# Fitting a minibinder to a mixed helical surface of Peptidase M14

How does a small protein cover greasy side chains without stranding the polar ones beside them? This site on Peptidase M14 from Enterobacterales mixes leucine, methionine and aromatic rings with charged and hydrogen-bonding groups, which give up water when covered and need partners in return. Our 86-residue minibinder meets it with its second and third helices.

Target sequence: MATEWVDVADNAVKIGLGSVLTILGGYLTLKLSQRHELRKEALIQQRKDFDVKAGRYIDFLSSSRMMMQKYMISPFRPDGEDYIEYTRLHETVSLMTTNHVMRQLAFDAYLAVSQACLMGTADRDEKAPVRAAAEKAVSQFQANANDELRCEKEVIERMNKKNTWKFWRR

Starting binder: DVSLSGLSDEDIEEFAEEILEEFLEVLKAEGIDLSSVDVKKLFKFILSSLKSLAKQGPGSEDEARRVLRIFIRQIVRHAKWNLEDQ

A model of the two together, with the target as the first chain:
């Protein structure tokens, strides 16, 4: 009687403890997997945001040069779709950068390119200094944009490597 | 509506002063402290723009105001972002 009752209770405790440990192990495994997926999703979003930003910087640079090329031999058309898009790209780049220096460089380039466009079909000697100033402003923006994007890409890649190492860690 | 190409240098300068006053009023209305504005640089920008428009053929005062309002919107946006960074 007493021995059989003790054996039944002991088996019930062992089965119950095993079930609790299994549930805790499953819970911990789920929590670790959830944290890894959340970090992976955040890194994916950071990469997407970087690609969009880089694309907008490239679009602004391309549009800057297109404005200067088109309006070198054509009268300026501020209501043209290309210049309206250029103005929108300037606004977009200014919103996307948190770097005050980059925002100033984008603004300087936008105004300098716009001044060059206003010269339009003016005499070559008369417009040369305005166009040189615009080229300089665009080049200064480009150099700093390349440095910013390179640094941000390195940060993202370092974080992705760190997250992958943590996931495989025992 | 007055053609810019028919204006004297003095008339273009007077028009630039009118546009400057408009720009300063817009900046003030948007909450920009005018003491932080480089008024000389802004005037030179307006004047240079008007002189360029006058040389490019039959431009009008209404067309010049339209072009310069595009620029004032960008100047205001830039100035407001500088305030938000403070």
């Amino acid at each position: 009687m007493a021995t059989e009752w003790v054996d039944v209770a002991d088996n019930a405790v062992k089965i119950g403890l095993g079930s609790v440990l299994t549930i805790l192990g499953g819970y911990l495994t789920l929590k670790l997997s959830q944290r890894h997926e959340l970090r992976k999703e955040a890194l994916i979003q950071q990469r997407k945001d970087f690609d969009v930003k880089a694309g907008r910087y490239i679009d602004f640079l391309s549009s800057s040069r297109m404005m200067m090329q088109k309006y070198m031999i054509s009268p300026f058309r501020p209501d043209g779709e290309d210049y309206i898009e250029y103005t929108r790209l300037h606004e977009t780049v200014s919103l996307m950068t948190t770097n005050h220096v980059m925002r100033q460089l984008a603004f300087d380039a936008y105004l300098a390119v716009s001044q060059a466009c206003l010269m339009g079909t003016a005499d070559r000697d008369e417009k040369a200094p305005v166009r040189a100033a615009a080229e300089k402003a665009v080049s200064q923006f480009q150099a700093n944009a390349n440095d910013e994007l390179r640094c941000e890409k390195e940060v993202i890649e370092r974080m992705n490597k760190k997250n992958t190492w943590k996931f495989w860690r025992r | 509506d007055v053609s810019l190409s028919g204006l004297s240098d003095e008339d273009i300068e007077e028009f630039a002063e009118e546009i400057l006053e408009e720009f300063l009023e817009v900046l003030k209305a948007e909450g920009i402290d005018l003491s932080s504005v480089d008024v000389k640089k802004l005037f030179k920008f307006i004047l240079s723009s008007l002189k360029s428009l006058a040389k490019q053929g039959p431009g009008s005062e209404d067309e010049a105001r339209r072009v310069l309002r595009i620029f004032i919107r960008q100047i205001v946006r830039h100035a407001k972002w500088n305030l938000e960074d403070q």

Every structure and every change in binding here comes from computation rather than measurement. Each variant is built on the best design so far, the incumbent, and compared with it. Replacements are always in the binder.

## Around the target's Met119 and Arg103

Problem: How is the predicted thermodynamic favourability of binding affected by Gln56Ser/Trp81Gln?

Solution: It goes up, and this variant becomes the incumbent. On helix 2, Gln56 rests against the target's Met119; Ser56 instead hydrogen-bonds to the backbone of Leu118 and, through its own backbone, to Thr121. On helix 3, Trp81 covers the target's Ser94, Leu95 and Arg103, while Gln81 keeps only Arg103. Smaller polar residues may fit these spots better, but neither replacement can claim the credit alone.

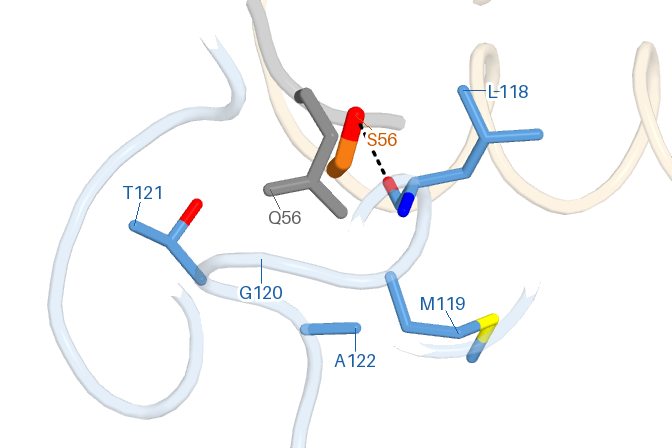
Gln56Ser beside the target's Leu118, Met119 and Thr121, with the old side chain gray, the new one orange and target residues blue. The close-ups each come from a single predicted structure, whose polar contacts are dashed; a bond that most other predictions lack is treated as absent in the text.

Problem: Would ordering Ser52Gln/Lys55Met give us a better predicted binder than we have now?

Solution: No, a worse one. On helix 2, Ser52 touches the target's Leu118 and Met119, whereas Gln52 touches only Met119. Met55 adds contact with Met119 and stays against Glu126, but lacks lysine's positive charge. An amide in greasy surroundings or an uncompensated glutamate could each be costly.

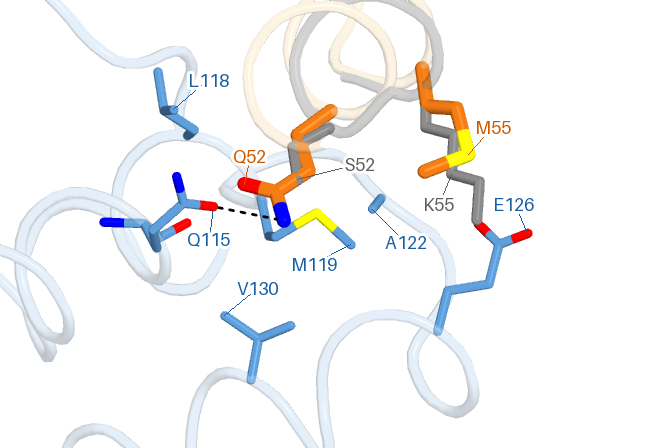
Ser52Gln/Lys55Met near the target's Leu118, Met119 and Glu126.

Problem: Could Ser52Met/Lys55His/Asp85Trp cost the binder some of its modelled grip?

Solution: No, the grip stays about as before, and so the incumbent remains. Met52 extends serine's contacts to the target's Gln115 and Val130, but His55 only grazes Glu126. On helix 3, Trp85 trades aspartate's salt bridge with Arg103 for packing against Thr98, Asn99 and Arg103. Better packing and weaker charge pairing may cancel.

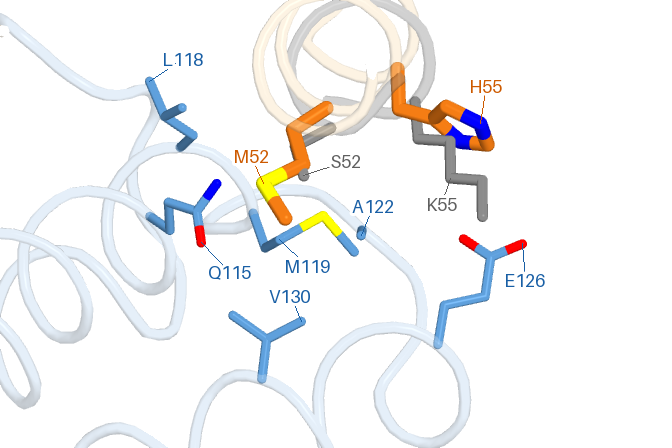
Ser52Met and Lys55His among the target's Gln115, Met119, Glu126 and Val130.

Problem: True or false: would Gln81Glu boost the predicted affinity?

Solution: False; it falls sharply. Glu81 keeps glutamine's packing on the target's Arg103 and adds a salt bridge to it and a hydrogen bond to Ser94, while the binder's Ile70 gains contact with Pro78. These contacts do not explain the loss. Perhaps stripping water from a carboxylate costs more than they repay, especially with the binder's acidic Asp85 one turn away.

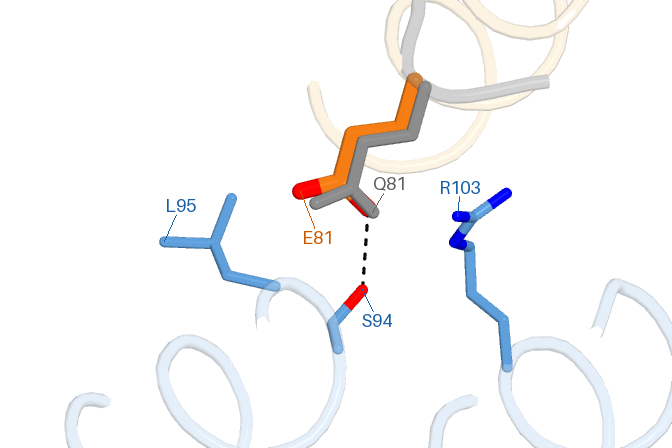
Gln81Glu beside the target's Ser94, Leu95 and Arg103.

Problem: What does Ser52Leu do to the computed favourability of binding?

Solution: It raises it, giving a new incumbent. Leucine keeps serine's contacts with the target's Leu118 and Met119 and also reaches Gln115 and Val130. The likely benefit is burial of nonpolar surface. Methionine reached the same residues, so its companion replacements may have masked a gain, or leucine may simply fit better.

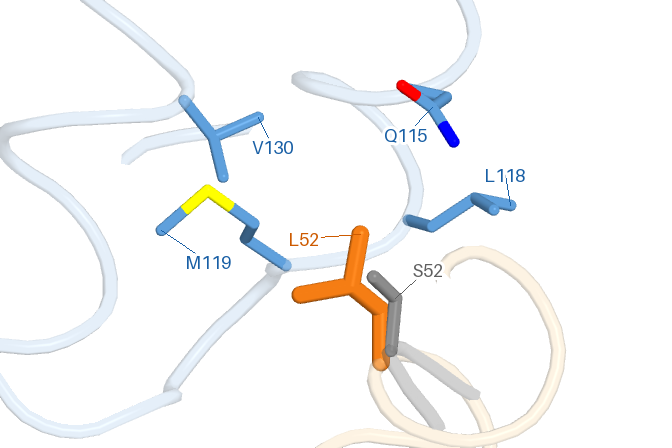
Ser52Leu among the target's Gln115, Leu118, Met119 and Val130.

## The face around the target's Phe107 and the loop at Phe76

Problem: Should we expect a better binder if we order Gln74Asn/Ile75Val/Asn82Ala?

Solution: No, a far worse one is predicted. In the incumbent's helix 3, Gln74 hydrogen-bonds to the target's His90 and Glu91, Ile75 lies on Phe107, and Asn82 hydrogen-bonds to Arg103. The variant cannot be placed reliably on the target, so its contacts are unknown. Asparagine may be too short to reach and alanine has no side-chain hydrogen bond to offer, but the blame cannot be apportioned.

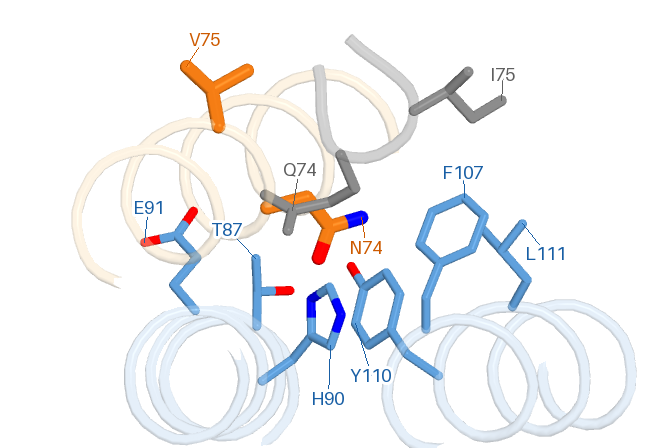
Gln74Asn and Ile75Val, overlaid on the incumbent's pose, near the target's His90, Glu91 and Phe107.

Problem: Could Gly59Tyr loosen the predicted grip?

Solution: No, it holds about steady, and the replacement is not kept. Gly59, in the binder's loop between helices 2 and 3, has no lasting target contact. Tyrosine reaches across to hydrogen-bond with the backbone of the target's Phe76. Such a peripheral bond probably earns little more than the bond to water it displaces.

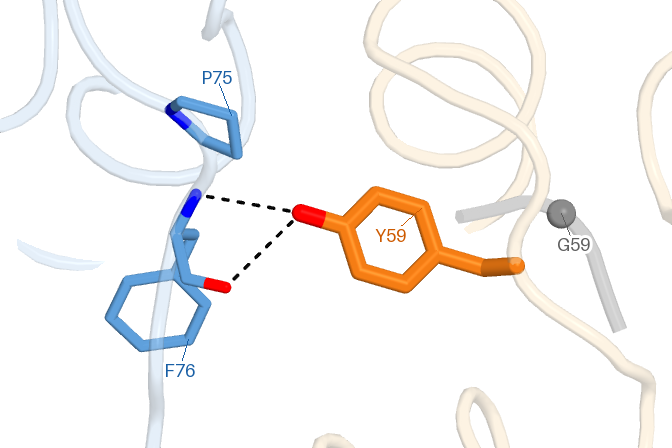
Gly59Tyr beside the target's Pro75 and Phe76.

Problem: True or false: is Phe23Ala/Pro58Asp/Ile75Val expected to boost affinity?

Solution: True, predicted affinity goes up, and all three replacements enter the incumbent. Position 23 in helix 1 and position 58 in the loop make no consistent target contact before or after. Val75 sits on the target's Phe107, as isoleucine did. The contacts leave the gain unexplained; it might arise within the binder's own fold. We do learn that valine at 75 can be accommodated.

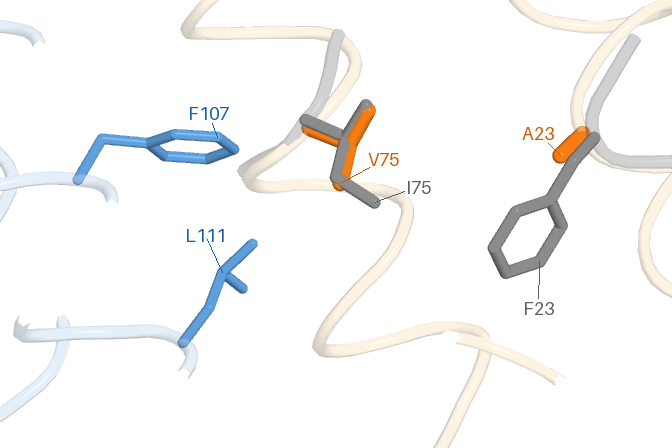
Ile75Val and Phe23Ala, with the target's Phe107 and Leu111.

## Polar contacts at the target's Glu91, Gln104 and Gln115

Problem: How does modelled favourability respond to Ser49Thr/Gly59Tyr/Gln74Glu?

Solution: It goes down. Thr49 on helix 2 keeps serine's hydrogen bond to the target's Gln115, and Tyr59 again reaches Phe76. Glu74 still bonds to His90 but loses Glu91, now facing it with a like charge. Other contacts shift: the binder's Asp58 gains a hydrogen bond to Thr121, while its Phe45, Ser56 and Gln81 lose theirs to Gln115, Thr121 and Ser94. Charge repulsion and crowding by threonine's methyl group are both candidate causes.

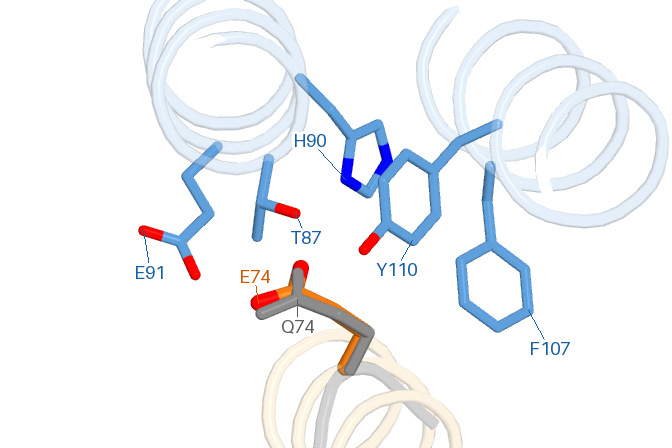
Gln74Glu near the target's Thr87, His90, Glu91 and Tyr110.

Problem: Would ordering His78Lys buy us a better binder, by prediction?

Solution: No, a worse one. Midway along helix 3, both residues lie against the target's Arg103, Gln104 and Phe107 and hydrogen-bond to Gln104, so the immediate partners do not reveal why. A flexible cation may suit a spot beside arginine and phenylalanine less well than a flat, mostly neutral ring. Contacts elsewhere also rearrange, including loss of the bond from the binder's Phe45 backbone to Gln115.

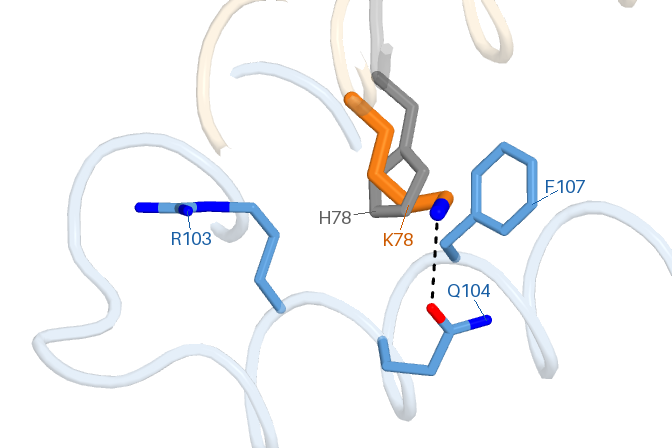
His78Lys against the target's Arg103, Gln104 and Phe107.

Problem: Could Gln74Glu alone cost the binder some of its computed grip?

Solution: No, the grip is about unchanged, and Gln74 stays. Glutamate again loses the hydrogen bond to the target's Glu91 and brings like charges together, but retains the bond to His90 and packing on Thr87, Glu91 and Tyr110. Repulsion alone therefore seems insufficient to explain the setback with Ser49Thr/Gly59Tyr/Gln74Glu. Suspicion moves to Thr49 or to the combination.

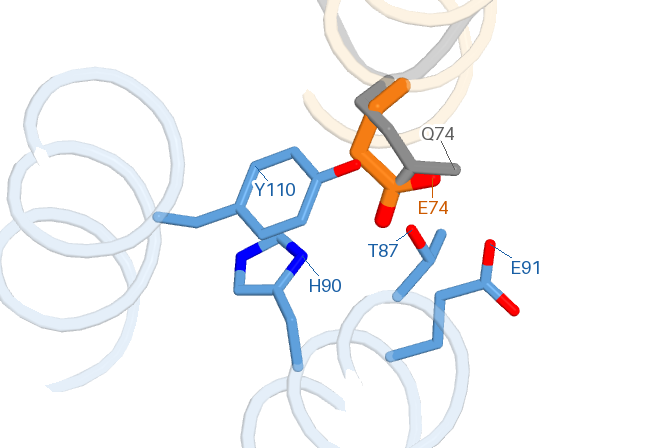
Gln74Glu beside the target's His90 and Glu91.

Problem: True or false: would Phe45Trp/Leu53Ile/Arg77Lys raise the modelled affinity?

Solution: False; it drops a long way. On helix 2, Trp45 still packs against the target's Leu111 and Gln115 but loses the backbone hydrogen bond to Gln115, and Ile53 keeps leucine's contact with Leu118. On helix 3, Lys77 exchanges arginine's hydrogen bond to Ser94 for a salt bridge with Glu91. A bulkier ring or a branch next to the backbone might disturb the seating of helix 2, though this variant cannot single out a cause.

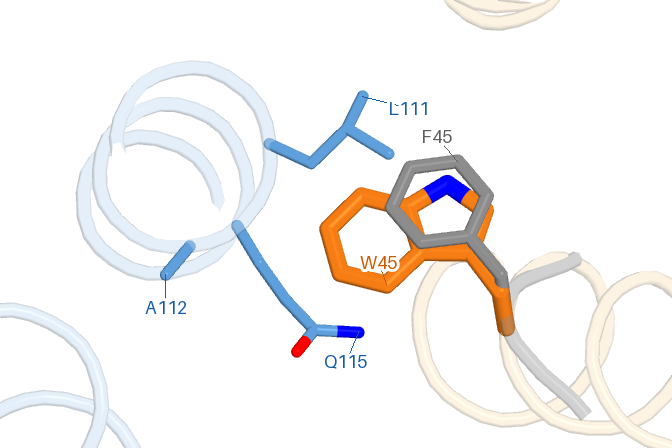
Phe45Trp near the target's Leu111, Ala112 and Gln115.

## Edges near the target's Phe76 and Ser94

Problem: With Asp58 now next door in the binder's loop, how does Gly59Tyr affect predicted favourability?

Solution: It is essentially unaffected, and Gly59 stays. Tyrosine once more hydrogen-bonds to the backbone of the target's Phe76, where glycine offers no steady contact. The bond is reproducible in the models yet appears to add little.

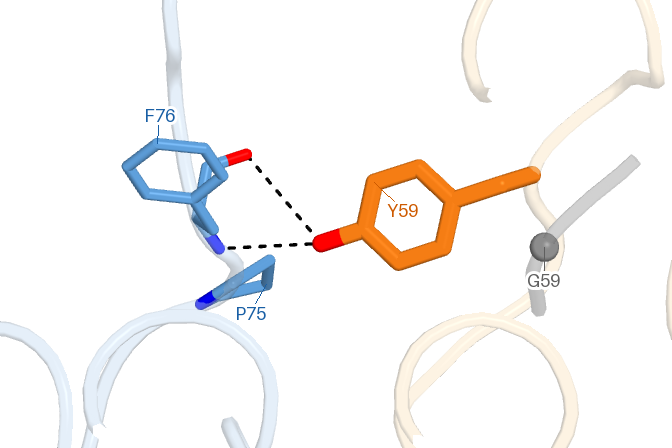
Gly59Tyr with the target's Pro75 and Phe76.

Problem: Would ordering Arg77Lys by itself give us a better predicted binder?

Solution: No, an equivalent one, so Arg77 stays. Lysine keeps the packing on the target's Glu91 and forms a salt bridge with it, while the hydrogen bonds to Ser94 from binder positions 77 and 81 disappear. The exchange seems even. That points to Trp45, Ile53 or the combination as the source of the earlier large loss.

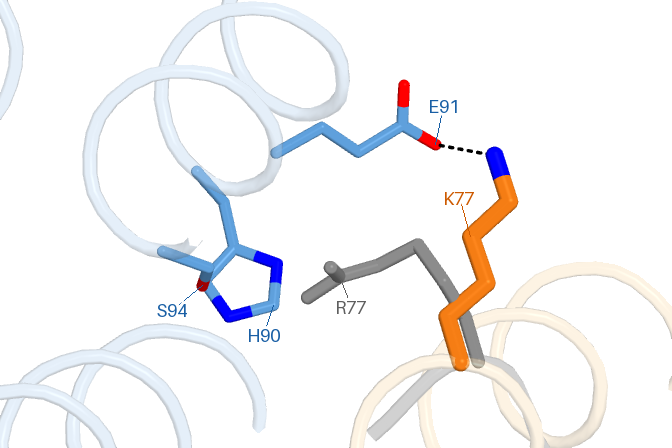
Arg77Lys near the target's His90, Glu91 and Ser94.

Problem: Could Val67Thr weaken the expected grip?

Solution: No, it stays much as before, and the incumbent stands. On helix 3, Val67 touches the target's Pro78, whereas the similarly shaped Thr67 touches Phe76. The binder's Phe71 gains contact with Tyr83, while its Ser56 and Arg77 lose hydrogen bonds. This edge apparently tolerates a hydroxyl in place of a methyl group.

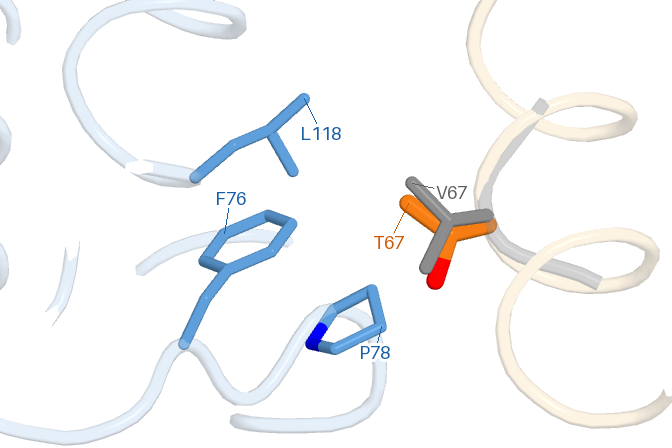
Val67Thr near the target's Phe76, Pro78 and Leu118.

## The whole interface

The best design carries Phe23Ala/Ser52Leu/Gln56Ser/Pro58Asp/Ile75Val/Trp81Gln. It is predicted to bind far better than the start, with a confidently modelled interface.

Final binder: DVSLSGLSDEDIEEFAEEILEEALEVLKAEGIDLSSVDVKKLFKFILSSLKLLAKSGDGSEDEARRVLRIFIRQVVRHAKQNLEDQ

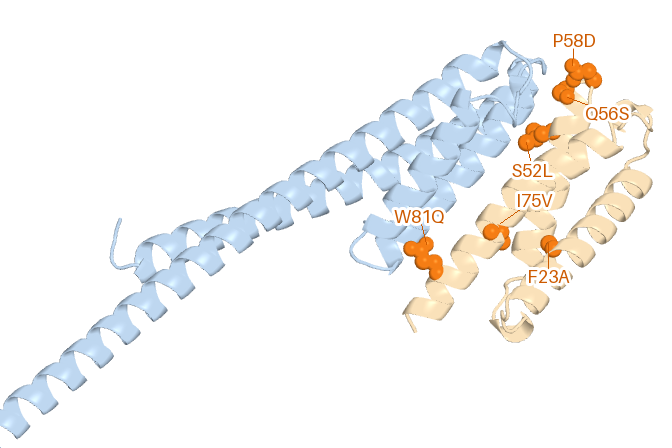
The final complex, with the target pale blue, the binder pale orange and side chains that differ from the start as orange spheres.

So what does this target want? The predictions favor nonpolar side chains over its greasy stripe. Leu52, against the target's Met119 and Val130, is the one gain traced to a single replacement. The binder's Phe45 covers Leu111, Leu53 and Phe71 cover Leu118, and Val75 meets Phe107.

Around these, the predictions favor mostly neutral hydrogen-bonding groups: Ser48 and Ser49 at the target's Gln115, Ser56 at Thr121, glutamine at 74 reaching His90 and Glu91, His78 at Gln104, and Gln81 and Asn82 near Arg103. The best design also keeps Lys55 beside the target's Glu126 and Asp85 paired with Arg103. Single replacements suggest latitude at binder positions 59, 67 and 77, and tolerance of glutamate at 74.

The predictions disfavor glutamate at 81 and lysine at 78. They also counsel against shortening 74 and 82 together, enlarging 45 while putting isoleucine at 53, and pairing Gln52 with Met55, and they leave Thr49 suspect, though all of that evidence comes from combined replacements. On this surface, an added salt bridge or hydrogen bond is no guarantee of better predicted binding.